# Nanobody replacements against an aminomethyltransferase folate-binding domain

Target sequence: MSPTAPTLPAETLVIEGPDAAQFMHGQFTSPVLALSVGSWQFSAWLDATGRVRALFHLARLADQRWVLLLRGGQAGDLKNELSRFVFRARVELLVQPVGLLTAGPAMALHATEEAEGILHVGCGDHSIVIAAEAPGDDLRAMQIREGWPWLPAGAIGQYNAASLGLHHLGAVALDKGCYPGQEIVARLHYRGGNKRRLCRVMLSQAVAPDTRLKRVGDGAELHLLDAVGGDSGVTGLAVAHEDWLIASQDSHDALLTCGARARIVESWGE

Starting nanobody: QVQLVESGGGLVQAGGSLRLSCAASGSIPSNGIMGWYRQAPGKQRELVAAISSKGTTQYADSVKGRFTLSRDNAKNTVYLQMNSLKPEDTAVYYCNVWRFTQYWGQGTQVTVSS

Predicted complex (target, then binder):
């Protein structure tokens, strides 16, 4: 019998003001200007070399008020880094008190609403609820099944958008104006060359998130981003070197140098 | 609608103390969050401290150990005790209620002289 997974901290940042939409559209990877009030989209912030500095739900709560729910990292760090690009834009970046994430009832994908400090983020057959207090639940497992990663510290700034499955999230647009790292995103999308892919994995034993695992034999790397434990082993999301995905129509457990066995169950990549 | 009234600001020498109060009026659900932000000249507002209706507190790293936030739910009032004040704490302090909501007080000036 496995314990209920612990609740995740909710790191959130409010961005607001008359220039907020334009500021975010120029910085983030998604089509911010097209997002309606009451809706959310996945988005990201990249460095100049195309590495993902932040991955988040971008929710529009009012005409000039937006909330970022971070999928890893700290809102204070994001605010500090983004502030360098505000210049004369009439925009304010407000770190919110840390809350707790819990699973809520079914709510249409990309729908969002806020009432009395509780934010609801629609995920289809469930929702993400941000509250001050929450019991543990199965949210992490649901998010892993969806292929929606939470980025540990060791993944922030380390991977391009394609390696983290951001195209499958719809987090990255190529048919909008400029944003940092866009040239790298476009090059990998149209010309390939990406050596890593987001995967859902099964492990034979508990392994801490943010662990870099190596296959016996060829050393192929598997970077575990997030995981939940169960009686039959651990399921999680990982960034896998492409060698994990070459050659076999038959999935087999592979031995890792740590002694655990791993199997790729599903992958997202383009 | 919620109205927020801050008080307790003033001029103090470094190392001194001040106690800020924020009284909230109007409909505040018993499970709400109240807190303080501050804004120094030329800077963005930053979160200083927050407290839930159950008394769970959070503090910015820059104020931990020096500031203490408490809440009187019967009066819908929060108090920010600021000890060991530094010139870097000079700012307008704003009370806020609700995560994600734009209900702000008018602010109260805190000036810490060296």
């Amino acid at each position: 019998m496995s314990p209920t997974a612990p609740t995740l901290p909710a790191e959130t940042l409010v961005i607001e003001g008359p220039d907020a939409a334009q500021f975010m559209h120029g910085q983030f990877t998604s089509p911010v200007l097209a997002l309606s009030v009451g809706s959310w989209q996945f988005s990201a912030w990249l460095d100049a070399t195309g590495r993902v500095r932040a991955l988040f739900h971008l929710a529009r709560l009012a005409d000039q008020r937006w909330v970022l729910l971070l999928r890893g990292g700290q809102a204070g760090d994001l605010k500090n880094e983004l502030s360098r690009f505000v210049f004369r834009a009439r925009v304010e970046l407000l770190v919110q008190p840390v809350g707790l994430l819990t699973a809520g009832p079914a709510m249409a994908l990309h729908a969002t609403e806020e009432a009395e400090g509780i934010l609801h983020v629609g995920c289809g057959d469930h929702s993400i609820v941000i509250a001050a207090e929450a019991p543990g639940d199965d949210l992490r497992a649901m998010q892993i099944r969806e292929g929606w990663p939470w980025l540990p510290a060791g993944a922030i700034g380390q991977y391009n958008a394609a390696s983290l499955g951001l195209h499958h999230l719809g987090a990255v647009a190529l048919d909008k104006g400029c944003y940092p790292g866009q040239e790298i995103v476009a090059r990998l999308h149209y010309r390939g060359g990406n050596k890593r892919r987001l995967c859902r994995v099964m492990l034979s034993q508990a392994v801490a998130p943010d662990t870099r695992l190596k296959r016996v034999g060829d050393g192929a790397e598997l970077h575990l981003l997030d995981a939940v434990g169960g009686d039959s082993g651990v399921t999680g999301l990982a960034v896998a070197h492409e060698d994990w995905l070459i050659a076999s129509q038959d999935s087999h457990d592979a031995l890792l140098t740590c002694g655990a066995r791993a199997r790729i169950v599903e992958s997202w990549g383009e | 609608q919620v109205q927020l009234v801050e008080s307790g600001g003033g001029l103090v020498q470094a190392g001194g103390s001040l106690r800020l109060s924020c009284a909230a009026s109007g409909s505040i659900p018993s499970n709400g969050i109240m807190g303080w932000y501050r804004q120094a000249p030329g800077k963005q507002r930053e979160l200083v401290a927050a407290i839930s209706s159950k008394g769970t507190t959070q503090y910015a790293d820059s104020v931990k150990g020096r500031f203490t936030l408490s809440r009187d739910n019967a009066k819908n009032t929060v108090y920010l005790q600021m000890n060991s004040l530094k010139p870097e704490d000079t700012a307008v302090y704003y009370c806020n209620v609700w995560r994600f909501t734009q209900y702000w007080g008018q602010g109260t000036q805190v000036t810490v002289s060296s």

The target was an aminomethyltransferase folate-binding domain-containing protein from Rhodanobacteraceae, possibly a single domain of it. All structures and outcomes here came from modelling, not from experiment. Numbering runs sequentially along each chain, without an antibody scheme.

The site centred on target residues Glu92 to Val98, which met the nanobody's framework and CDRs. CDR2 also reached target Glu133, while Phe100 of CDR3 lay among target Thr12, Val67, Gln96, Glu114, Gly117 and Leu119. Each candidate was built on the baseline, the best design up to that point.

## Ile33Thr/Thr101Arg

Ile33Thr/Thr101Arg underperformed badly in silico, giving no reliable pose. Ile33 of CDR1 had packed against target Pro97 and Ala132, and Thr101 of CDR3 had hydrogen-bonded to target Glu114. Reduced hydrophobic cover or arginine's bulk could have been responsible.

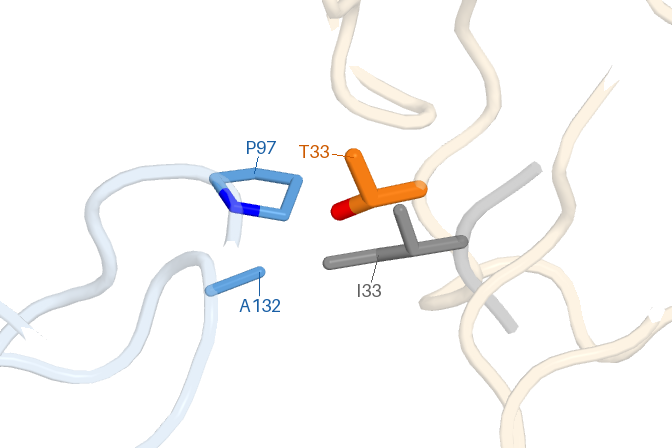
Ile33Thr near target Pro97 and Ala132, with the old side chain gray, the new one orange and target residues blue. Here and below, any dashes link polar atoms that lie close in one sampled model; the discussion ignores those that don't recur across predictions.

## Ala50Tyr/Gln58Leu/Trp98Arg

Ala50Tyr/Gln58Leu/Trp98Arg was a large predicted loss, and its placement was uncertain. In CDR2, Ala50 had rested on target Pro97, where tyrosine may not fit, and Gln58 had made a hydrogen bond to the target Val98 backbone that leucine's side chain cannot form. Trp98 of CDR3 had lain against target Glu116.

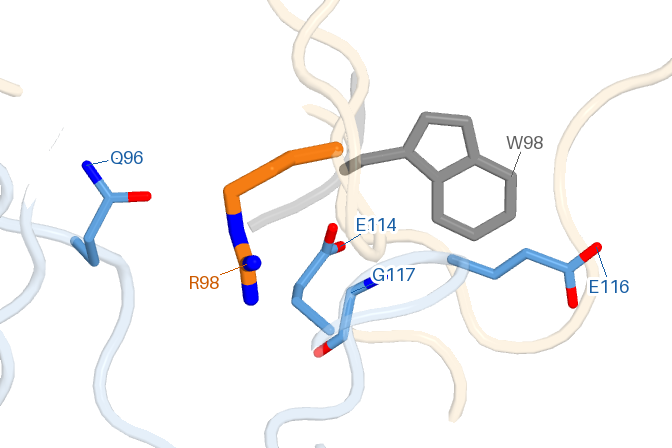
Trp98Arg overlaid on the baseline pose, near target Glu114 and Glu116.

## Gln58Leu/Phe100Tyr

Gln58Leu/Phe100Tyr was predicted to bind much more weakly, with no dependable pose. Besides removing the Gln58 amide, it added a hydroxyl to a ring surrounded partly by nonpolar target residues. Either could have been costly.

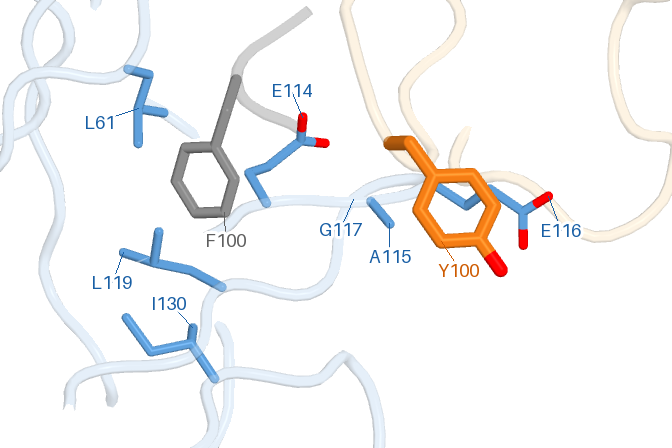
Phe100Tyr overlaid on the baseline pose, near target Leu61, Leu119 and Ile130.

## Trp98Lys/Phe100Glu

Trp98Lys/Phe100Glu also underperformed heavily in silico and could not be placed reliably. Both CDR3 aromatics became charged, and Glu100 would probably have sat unfavorably near target Glu114 and Leu119.

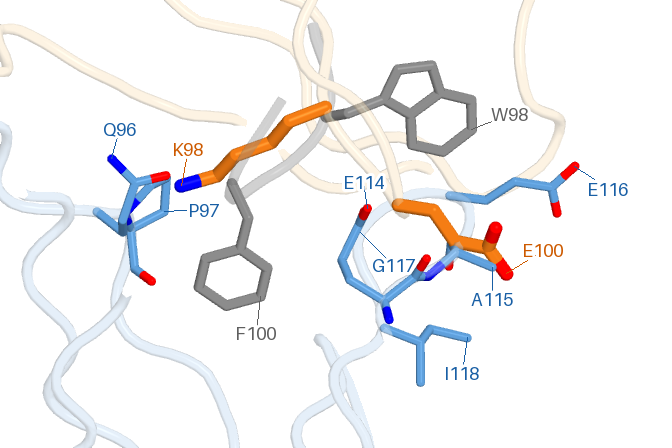
Phe100Glu and Trp98Lys overlaid on the baseline pose, near target Glu114 and Glu116.

## Ser52Lys/Phe100Asn

Ser52Lys/Phe100Asn brought a large predicted loss and no trustworthy complex. Ser52 of CDR2 had hydrogen-bonded to target Glu133. Lysine could in principle pair with that acid, but the small, polar Asn100 was unlikely to reproduce the ring's packing.

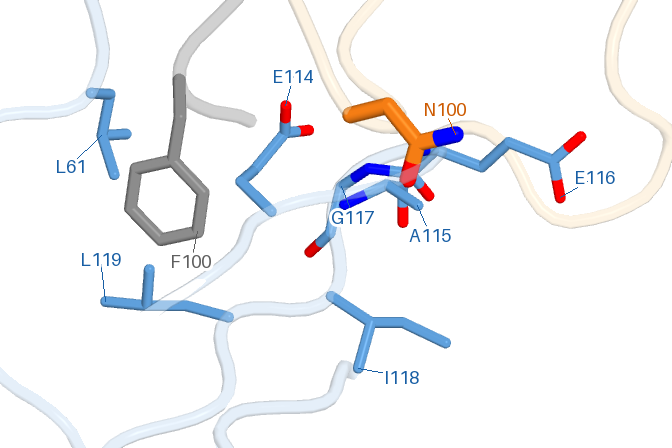
Phe100Asn overlaid on the baseline pose, near target Glu114 and Leu119.

## Ser52Thr/Arg99Met

Ser52Thr/Arg99Met outperformed the starting design in silico and became the baseline. Thr52 kept the hydrogen bond to target Glu133. In CDR3, Arg99 had touched target Gln96 and bonded to the target Pro97 backbone, whereas Met99 packed on that proline, plausibly a better match for its nonpolar ring. Phe100 gained contact with target Ile130, and framework Trp104 left target Leu94. Neither replacement was tested alone.

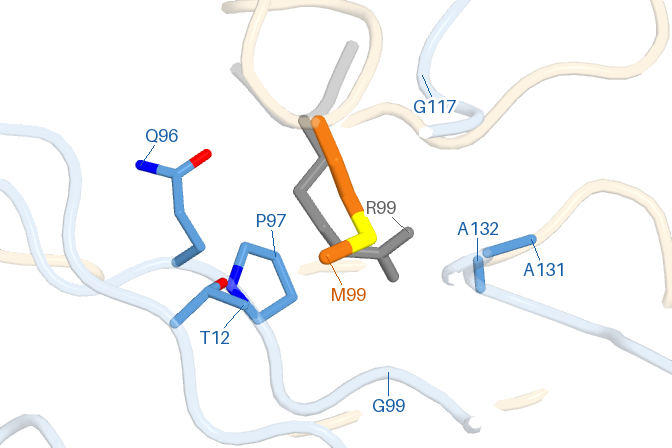
Arg99Met near target Gln96, Pro97 and Ala132.

## Pro29Ile/Gln58Leu/Thr101Val

Pro29Ile/Gln58Leu/Thr101Val was predicted to bind far worse, with no settled pose. Pro29 of CDR1 had touched target Glu116. The other replacements removed the groups that hydrogen-bonded to target Val98 and Glu114, suggesting that similar size could not substitute for polarity.

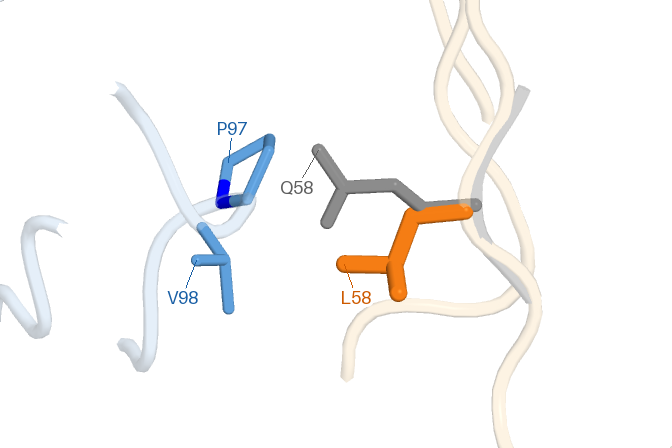
Gln58Leu overlaid on the baseline pose, near target Pro97 and Val98.

## Ser30Arg/Thr56Arg/Thr57Ile

Ser30Arg/Thr56Arg/Thr57Ile performed about level with the baseline in silico and was not kept. Thr56 of CDR2 had only grazed target Glu133, whereas Arg56 formed a salt bridge with it. Positions 30 (CDR1) and 57 (CDR2) made no lasting contact before or after, and Met99 lost its packing on target Pro97.

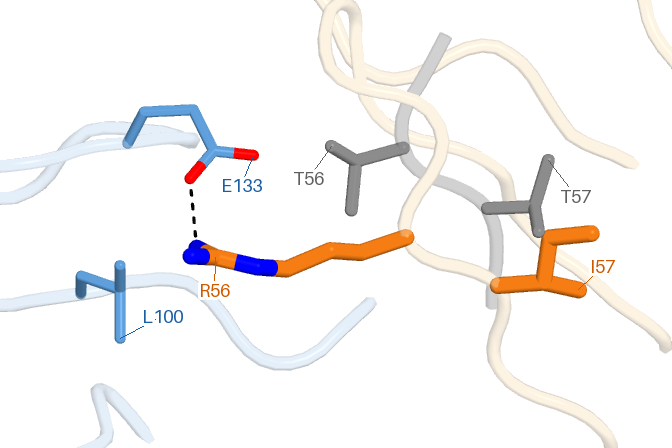
Thr56Arg and Thr57Ile with target Leu100 and Glu133.

## Ser30Arg/Thr57Ile

Ser30Arg/Thr57Ile was predicted to bind worse. Neither position engaged the target steadily, so contacts did not explain the loss. The preceding candidate differed only by Arg56, which implied that the arginine had offset this pair's cost.

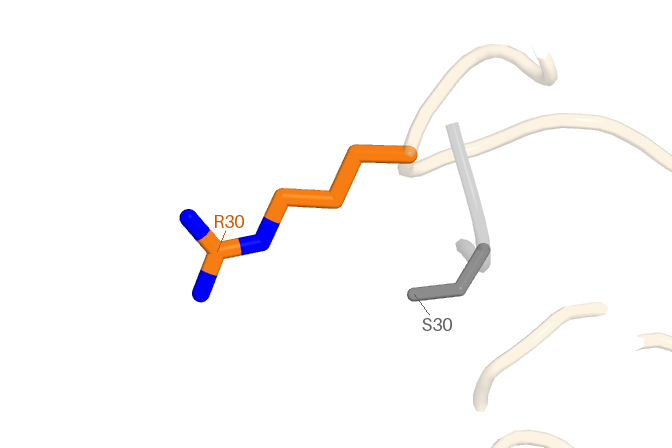
Ser30Arg with the baseline overlaid on the new pose, and no target residue close enough to draw.

## Ala50Glu/Thr52Ser

Ala50Glu/Thr52Ser gave a large predicted loss and no credible pose. Serine at 52 had already bonded to target Glu133 in the starting design, so suspicion fell on Glu50, a larger, charged side chain where alanine had met target Pro97.

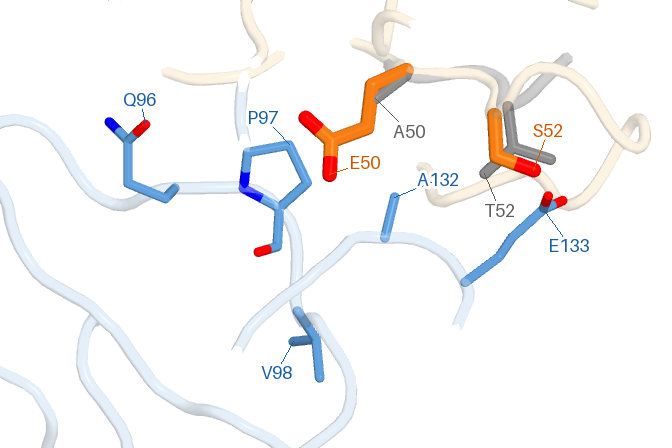
Thr52Ser and Ala50Glu overlaid on the baseline pose, near target Pro97 and Glu133.

## Thr52Gln/Trp98Phe/Thr101Asn

Thr52Gln/Trp98Phe/Thr101Asn underperformed in silico. Gln52 bonded to the target Ala132 backbone instead of Glu133, and Asn101 gave up target Glu114 for a bond from its own backbone to target Arg65. Phe98 packed on target Pro97 rather than Glu116 and Gly117, while Met99 lost that proline. The new contacts apparently did not repay the old ones.

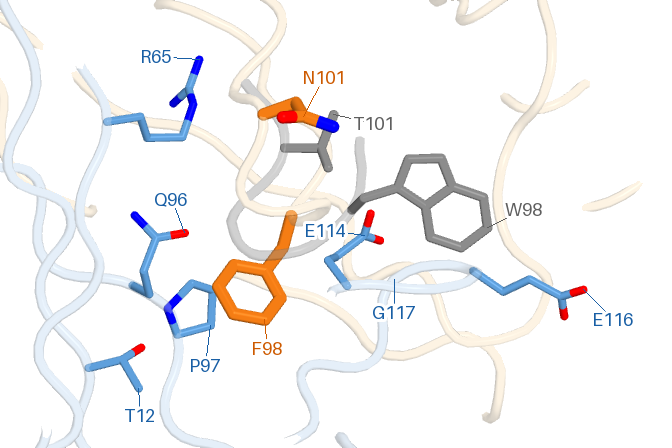
Trp98Phe and Thr101Asn near target Arg65, Pro97 and Glu114.

## Pro29Val/Thr101Ala

Pro29Val/Thr101Ala was predicted to bind more weakly. Val29 still touched target Glu116 and added Gly117, and Gln102 of CDR3 gained a hydrogen bond to target Gln96. However, Ala101 lacked the hydroxyl for target Glu114, a plausible cost, and Trp98 and Met99 lost packing on target Gly117 and Pro97, respectively.

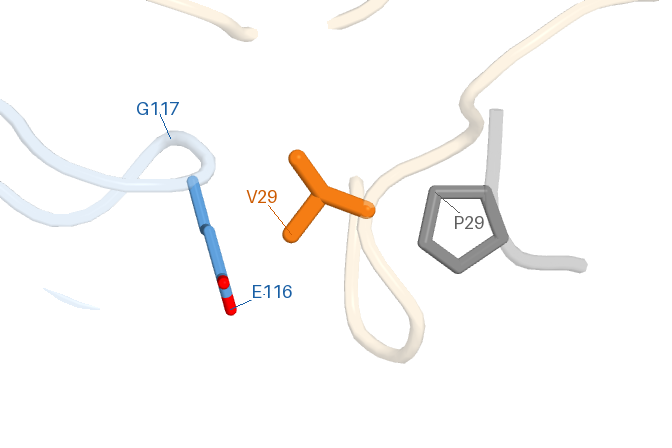
Pro29Val near target Glu116 and Gly117, with the baseline overlaid on the new pose.

## Thr57Ile/Met99Gln/Gln102Arg

Thr57Ile/Met99Gln/Gln102Arg was a predicted loss. Ile57 again made no steady contact, and Gln99 lay against target Gly117 instead of Pro97. Where Gln102 had packed on target Arg65, Arg102 added a probably repulsive like charge. Trp98 shifted to target Gln96 and Pro97, and Phe100 lost target Thr12 and Ile130.

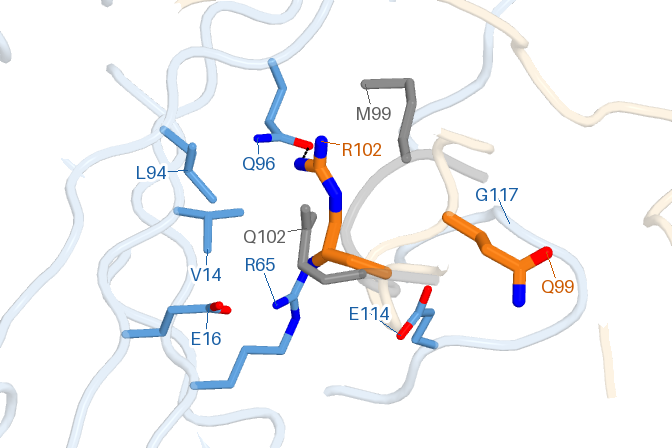
Met99Gln and Gln102Arg near target Arg65, Gln96 and Gly117.

## Thr52Asp/Met99Ser

Thr52Asp/Met99Ser underperformed severely in silico, leaving the pose unresolved. Aspartate put a negative charge where threonine had bonded to the acidic target Glu133, and serine was probably too short to cover target Pro97 as methionine had.

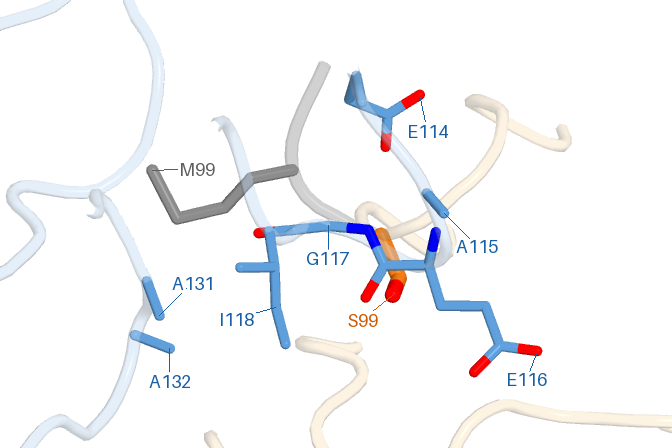
Met99Ser overlaid on the baseline pose, near target Gly117 and Ala132.

## Gly32Asn/Thr56Arg/Trp98Gly

Gly32Asn/Thr56Arg/Trp98Gly was predicted to bind more tightly and became the baseline. Arg56 formed its salt bridge with target Glu133 and bonded to the target Ala132 backbone. Asn32 of CDR1 only brushed target Ala132, and Gly98 gave up tryptophan's packing on target Glu116 and Gly117.

The backbones of binder Ser30 and Asn31 now hydrogen-bonded to target Glu116, and Asn31 packed on target Ile118, although framework Tyr37 lost its bond to target Gln96. Removing the indole may have let CDR1 approach, but the replacements' contributions were not separated.

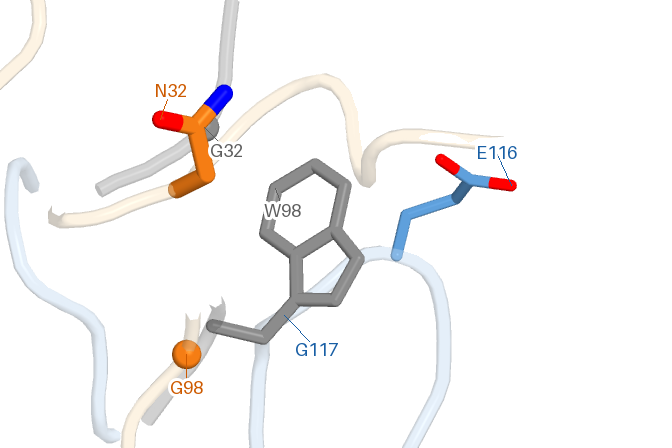
Trp98Gly and Gly32Asn near target Glu116 and Gly117.

## Gly98Val/Phe100Ser

Gly98Val/Phe100Ser was predicted to bind far worse. Val98 packed on target Gln96 and Pro97, and Met99 reached target Ile130, but Ser100 lost the ring's contacts with target Thr12, Val67, Glu114, Leu119 and Ile130, along with the backbone bond to target Arg65. The new Ser30 and Asn31 contacts also vanished. Either loss could have mattered.

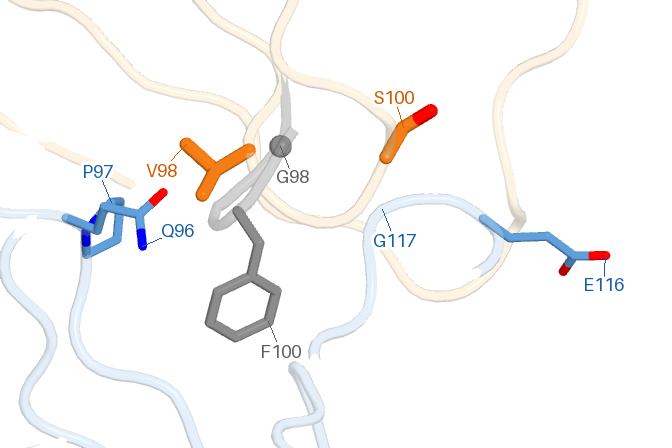
Phe100Ser and Gly98Val near target Pro97 and Glu116, with the baseline overlaid on the new pose.

## Gln58Asn/Met99Arg

Gln58Asn/Met99Arg underperformed in silico. The shorter Asn58 kept the bond to the target Val98 backbone but no longer packed on target Pro97 or Val98. Arg99 touched target Gly117 in place of Pro97 and Ala132. Asn31 and Arg56 gained contacts, apparently too little to compensate for the reduced cover on the proline.

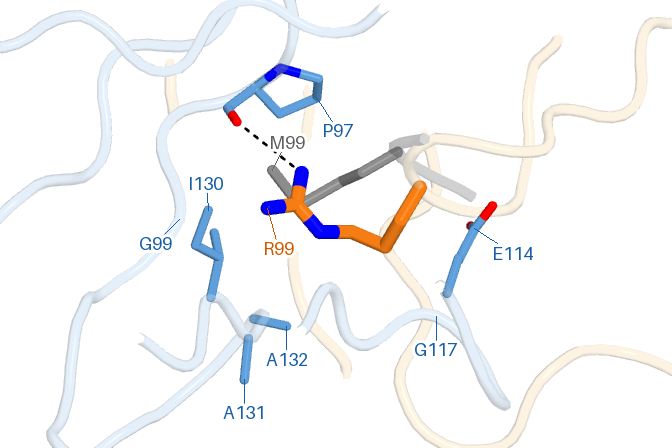
Met99Arg near target Pro97, Gly117 and Ala132.

## Final design

The best design carried Gly32Asn/Ser52Thr/Thr56Arg/Trp98Gly/Arg99Met. It was predicted to bind far better than the start, with a confidently modelled interface.

Final sequence: QVQLVESGGGLVQAGGSLRLSCAASGSIPSNNIMGWYRQAPGKQRELVAAITSKGRTQYADSVKGRFTLSRDNAKNTVYLQMNSLKPEDTAVYYCNVGMFTQYWGQGTQVTVSS

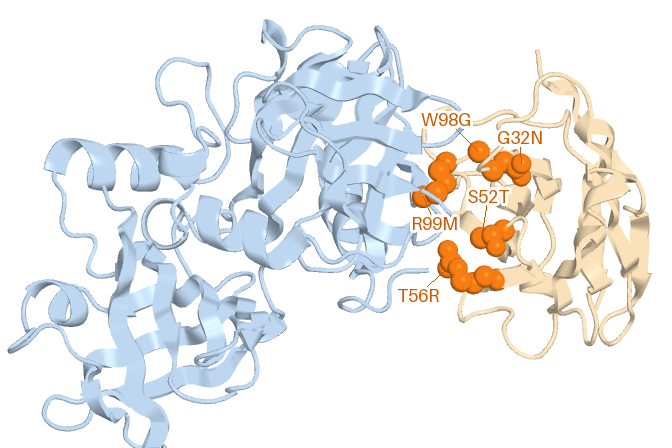
The final complex, with the target pale blue, the binder pale orange and side chains differing from the start as orange spheres.

## What the target wants

The predictions favored close packing around target Pro97, supplied by binder Ile33, Leu47, a small Ala50, Met99 and Gln58, whose amide also bonded to the target backbone. They favored phenylalanine at 100: every candidate replacing it suffered a large predicted loss, though always alongside another change.

The target's acids were best met by hydrogen-bond donors and positive charge: Thr52 and Arg56 for target Glu133, Thr101 for target Glu114, and the CDR1 backbone for target Glu116, possibly given room by Gly98. Framework Tyr37, Gln44 and Arg45 held target residues 91 to 95, including a salt bridge from Arg45 to target Glu92, but were never varied.

With the caution that replacements came in groups, the predictions disfavored bulk or charge at binder position 50, an acid at 52, leucine at 58, polar side chains at 99 or 100, loss of the hydroxyl at 101, and a positive charge beside target Arg65.